Substitutions in a minibinder against Vibrio cholerae UPF0270 protein VCM66_2532

Target sequence, UPF0270 protein VCM66_2532: MIIPWQEIAPETLDNLIREFVLREGTDYGDIEVSLDEKIAQVRTQLQSGQAVIVYSELHETVDIKCHPF

Starting binder, 78 residues: SEQQAQALAAALAEALKGLSPKEAIIGILKYFDGEFKEVKKKSKGASKAVLERKIRRLTRMRLKVIRIVIREIKKRQQ

The site comprised the target's N-terminal residues, a helical stretch bearing Glu7, Glu11 and Glu19, and a strand-and-loop region containing Tyr55, Glu57 and Glu60. The binder met this mixed nonpolar and acidic surface with its second and third helices. All structures and effects on binding were computed, and should be read as plausible estimates rather than measurements. Each mutant was made from, and compared with, the best design so far, termed the parent.

(1) L63V shortened a leucine in binder helix 3 that grazed target Glu60, Thr61 and Val62. The substitution was predicted to boost binding and was carried forward. Val63 had no steady target contact, but binder Arg67 exchanged a backbone hydrogen bond for a salt bridge with target Glu60, and binder Leu29 moved from target Ile8 to Leu16. The smaller side chain may have let its neighbours settle differently.

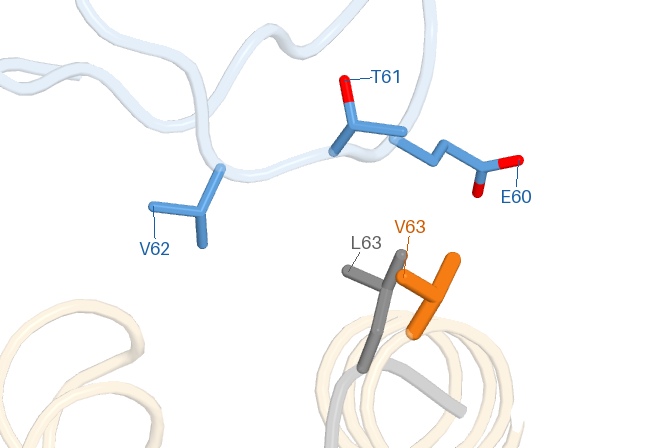
L63V beside target Glu60, Thr61 and Val62, with the old side chain gray, the new one orange and target residues blue. Only one of the repeated predictions is pictured each time, with dashes for its possible hydrogen bonds; the text counts only contacts that most of the models share.

(2) K74Y replaced a helix 3 lysine that formed a salt bridge with target Glu57. Predicted binding was essentially unchanged, and the parent was kept. Tyr74 hydrogen-bonded to the same glutamate, suggesting that a neutral donor could stand in for the charge.

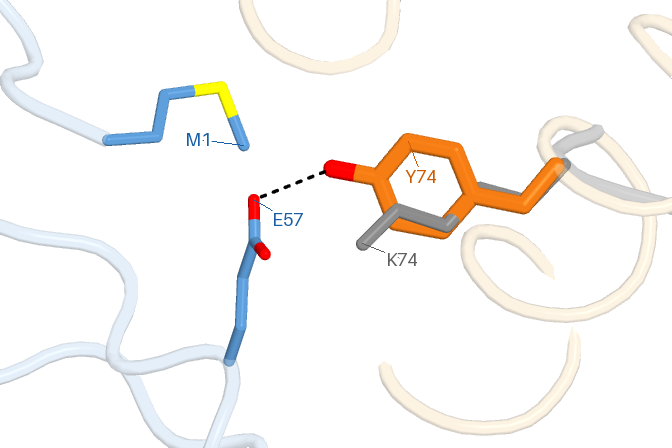
K74Y with target Met1 and Glu57.

(3) I66V trimmed a helix 3 isoleucine resting against target Tyr55. This made no appreciable difference to predicted binding and was not retained. Valine still reached the aromatic ring, so the extra carbon of isoleucine appeared dispensable.

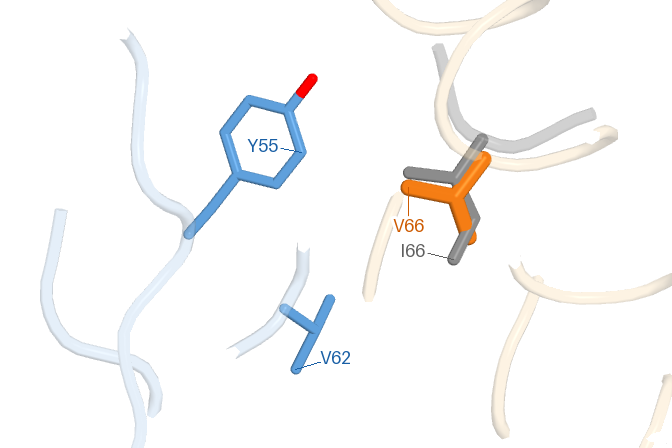
I66V with target Tyr55 and Val62.

(4) K40R and I70M changed a helix 2 lysine that brushed target Asn15 and a helix 3 isoleucine lying against target Tyr55. The mutant was predicted to bind about as well as the parent, which stayed in place. Both new residues kept their predecessors' contacts, consistent with the conserved charge at one position and nonpolar character at the other.

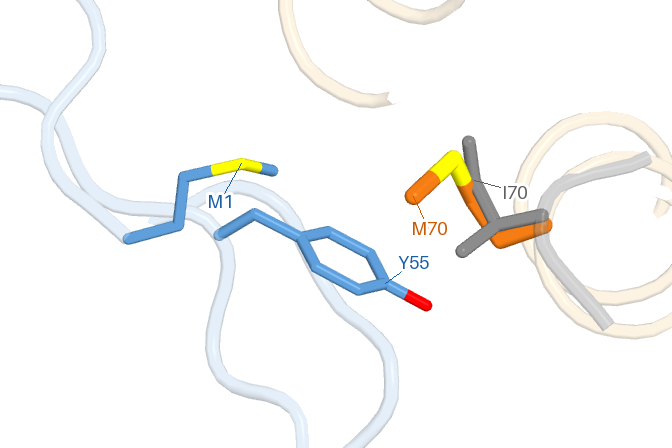
I70M with target Met1 and Tyr55.

(5) K40R was paired with I66V, at binder positions lightly touching target Asn15 and leaning on target Tyr55, respectively. Predicted binding held level, and neither was adopted. Arg40 hydrogen-bonded to Asn15 but approached the like-charged target Arg18, while binder Asp33 lost its hydrogen bond to target Thr12. Gains and losses may have cancelled.

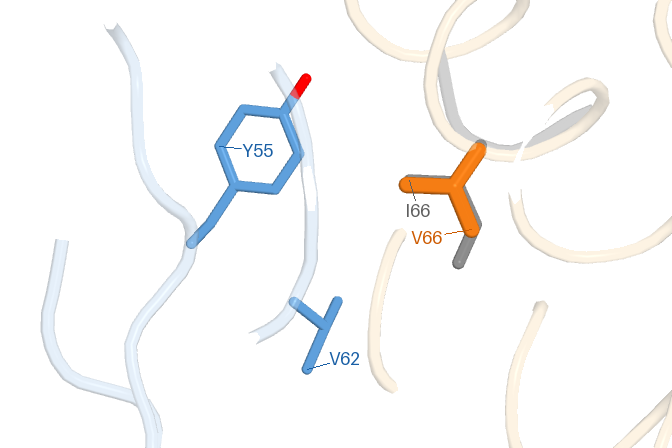
I66V, from the double mutant, with target Tyr55 and Val62.

(6) K42R in helix 2 was combined with R62Q and E72L in helix 3. Of the original residues, only Arg62 steadily engaged the target, through a salt bridge to Glu19. The combination was predicted to boost binding greatly and became the parent. Gln62 merely skimmed target Thr12 and Leu16, and the other new residues made no lasting contact. Elsewhere, binder Lys30 and Lys40 gained salt bridges to target Glu7 and Glu11, respectively, and binder Leu29 returned to target Ile8. Helix 2 may have seated better along the acidic stretch, but no single substitution could be credited.

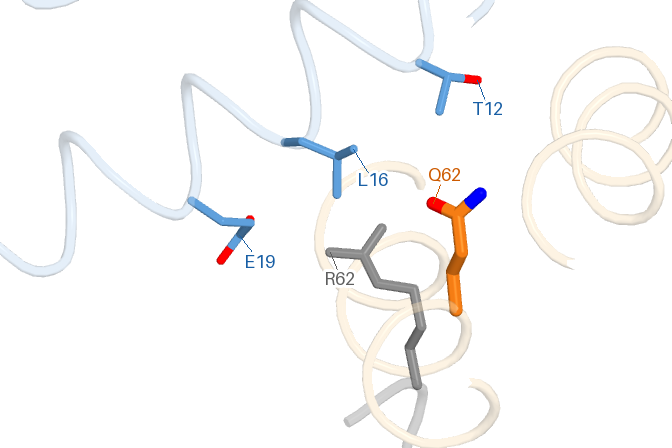
R62Q with target Thr12, Leu16 and Glu19.

(7) I26M and R67H altered a helix 2 isoleucine touching target Glu7 and a helix 3 arginine that lay against target Glu60 and hydrogen-bonded to its backbone. Together they were predicted to diminish binding sharply, and both were dropped. Met26 still touched Glu7, and His67 hydrogen-bonded to target Tyr55 and Glu60. However, salt bridges from binder Lys30 to Glu7 and binder Arg71 to Glu60 disappeared, which possibly outweighed the histidine's bonds.

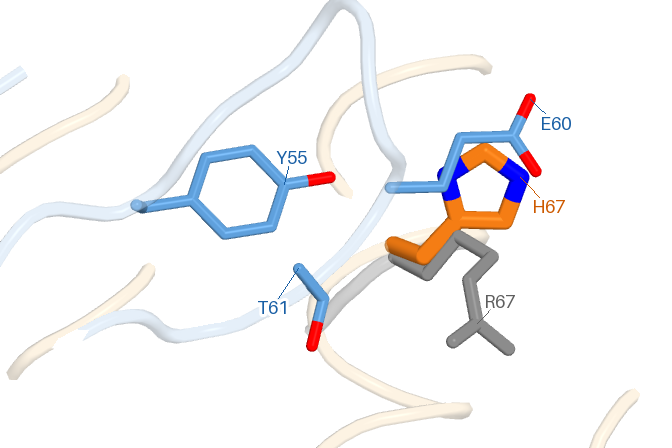
R67H with target Tyr55, Glu60 and Thr61.

(8) I25V, R56H and V63H were introduced together. Ile25, in binder helix 2, nestled among target Met1, Ile3 and Tyr55. In helix 3, Arg56 lay along target Arg18 and Leu22 and paired with Glu19, while Val63 grazed target Leu16, Thr61 and Val62. Predicted binding was greatly diminished, so the parent stood. Val25 no longer reached Met1, His56 offered only a hydrogen bond to Glu19, and His63 made marginal contact. Binder Arg60 also lost its salt bridge to Glu19. Poorer nonpolar packing and charge pairing could both have contributed.

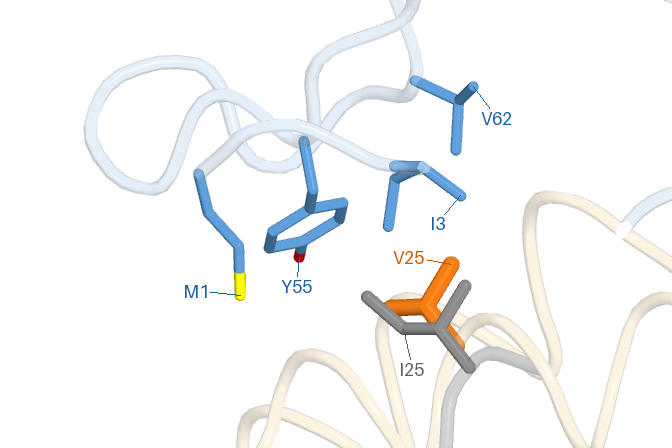
I25V with target Met1, Ile3, Tyr55 and Val62.

(9) P21D and K40R both fell in helix 2, where the proline touched target Met1 and the lysine now formed a salt bridge with target Glu11. The pair was predicted to boost binding slightly and was carried forward. Both contacts survived, although Asp21 sat near the like-charged target Glu57 and binder Lys74 lost its packing against that glutamate. The contacts did not explain the gain.

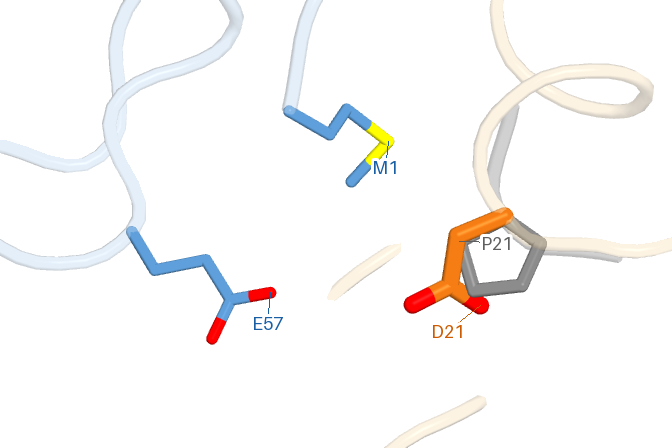
P21D with target Met1 and Glu57.

(10) M61F and R67K, both in helix 3, replaced a methionine without steady target contact and the arginine bonded to the backbone of target Glu60. This mutant was predicted to diminish binding and was set aside. Phe61 found no stable partner, and Lys67 touched Glu60 without the hydrogen bond. Links from binder Lys30 to target Glu7 and binder Asp33 to target Thr12 also broke. Lysine may have lacked the reach of arginine, though an effect of Phe61 could not be excluded.

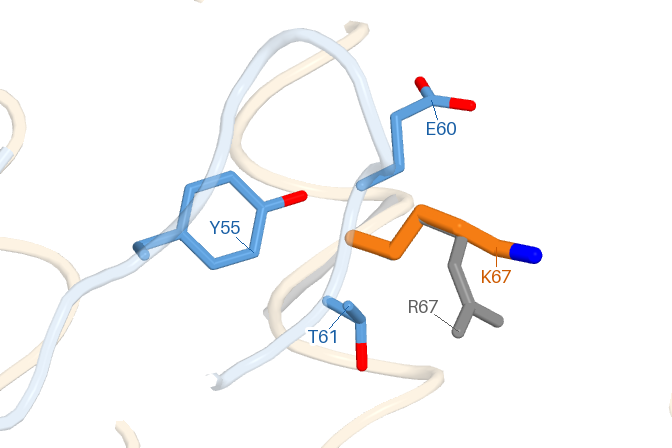
R67K with target Tyr55, Glu60 and Thr61.

(11) K22V, V63T and I66V spanned both contacting helices. Binder Lys22 touched target Met1 and hydrogen-bonded to the backbone of target Ile2, binder Val63 brushed target Leu16, Thr61 and Val62, and binder Ile66 met target Tyr55. The set was predicted to diminish binding markedly and was discarded. The binder shifted, with Val22 contacting target Met1 and Ile3 without the backbone bond, Thr63 hydrogen-bonding to target Arg23, and Val66 remaining on Tyr55. Because I66V alone had been neutral in an earlier parent, the changed hydrogen bonding at positions 22 and 63 seemed the likelier cause.

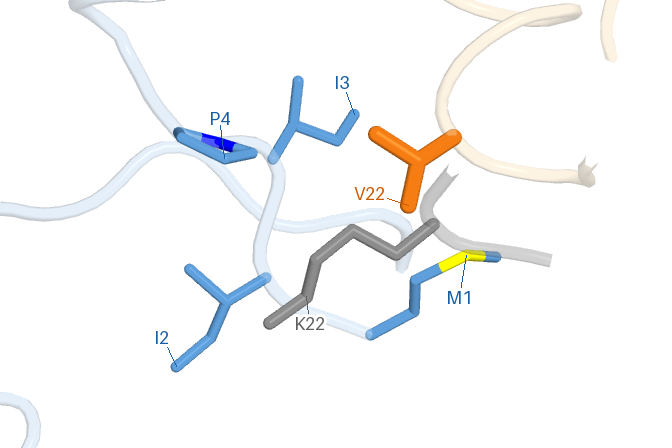
K22V with target Met1, Ile2, Ile3 and Pro4.

(12) E35L in helix 2 and I68L in helix 3 affected residues with no persistent target contact. Predicted binding diminished slightly, and the parent was retained. Neither leucine engaged the target and the other contacts were unaltered, leaving the small decline unexplained.

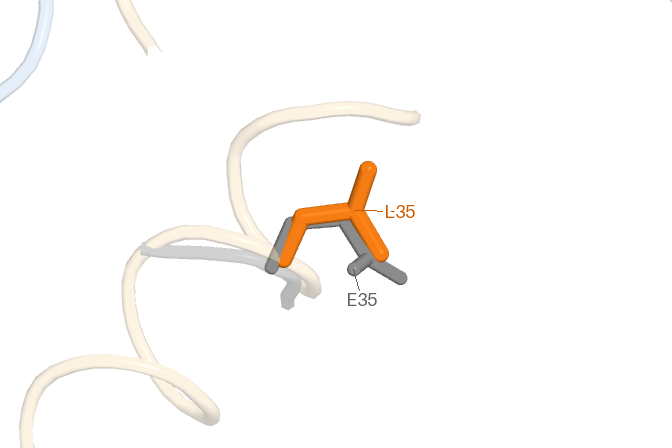
E35L, with no target residue near enough to be drawn.

(13) R40K and R71K exchanged binder arginines that formed salt bridges with target Glu11 and Glu60, respectively. The two substitutions were predicted to diminish binding and were not kept. Both lysines preserved those bridges, but position 40 no longer packed against Glu11. Binder Lys30 also lost its bridge to target Glu7, and binder Arg67 its bond to the Glu60 backbone. Arginine's shape, beyond its charge, may have mattered at one or both positions.

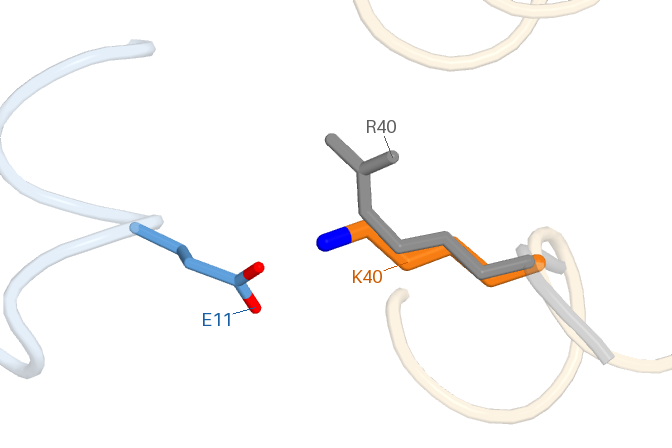
R40K with target Glu11.

(14) F36Y and I70M changed a helix 2 phenylalanine in glancing contact with target Glu11, Thr12 and Asn15, and a helix 3 isoleucine on target Tyr55. Predicted binding was diminished, and the parent remained. Tyr36 pressed more closely against Glu11 and Asn15, and Met70 stayed on Tyr55. However, binder Arg60, Arg67 and Lys74 lost polar links to target Glu19, Glu60 and Glu57, respectively. Since I70M had been tolerated in mutant 4, the added hydroxyl was the likelier source of disturbance, although it was never tested alone.

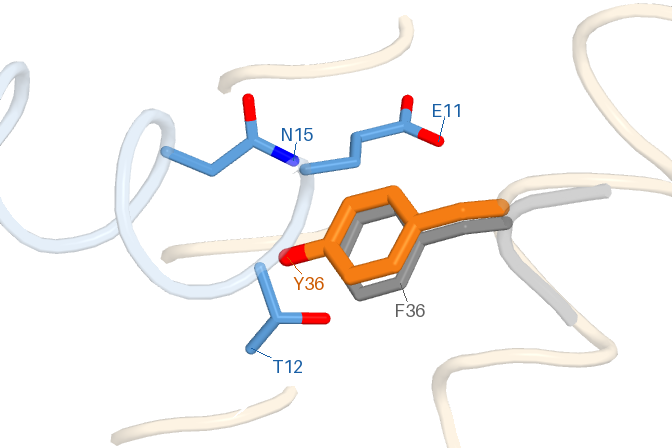
F36Y with target Glu11, Thr12 and Asn15.

The best design was mutant 9, which carried P21D, K40R, K42R, R62Q, L63V and E72L. Together these were predicted to boost binding greatly over the starting design, with moderate confidence in the modelled interface.

Final binder: SEQQAQALAAALAEALKGLSDKEAIIGILKYFDGEFKEVRKRSKGASKAVLERKIRRLTRMQVKVIRIVIRLIKKRQQ

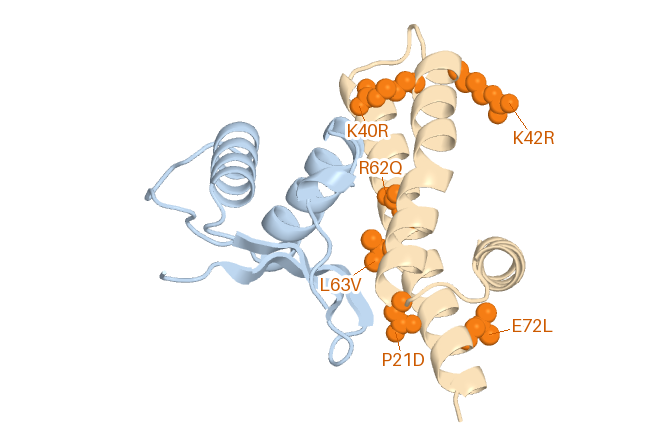
The final complex, with the target pale blue, the binder pale orange and side chains that differ from the start as orange spheres.

Overall, the predictions favored nonpolar contacts bordered by positive charges. Aliphatic binder residues supplied the packing: Ile25 against target Met1, Ile3 and Tyr55, Ile26 against target Pro4 and Glu7, Leu29 against target Ile8, and Ile66 and Ile70 against target Tyr55. Basic binder residues met the target's glutamates, with Lys30 at Glu7, Arg40 at Glu11, Arg56 and Arg60 at Glu19, Arg71 at Glu60 and Lys74 at Glu57. Long donors at binder positions 22 and 67 reached the target backbone, and binder Asp33 hydrogen-bonded to target Thr12.

On the binder, the predictions also favored a small nonpolar residue at 63 and, as a group, Arg42, Gln62 and Leu72. Val66, Met70 and Tyr74 were tolerated in an early parent without benefit. The changes to avoid, each seen only in combination, were shortening Ile25, replacing Lys22, Arg56 or Arg67, placing a polar residue at 63 or tyrosine at 36, and exchanging Arg40 and Arg71 for lysine. New hydrogen bonds did not appear to repay the loss of established charge pairs and backbone contacts.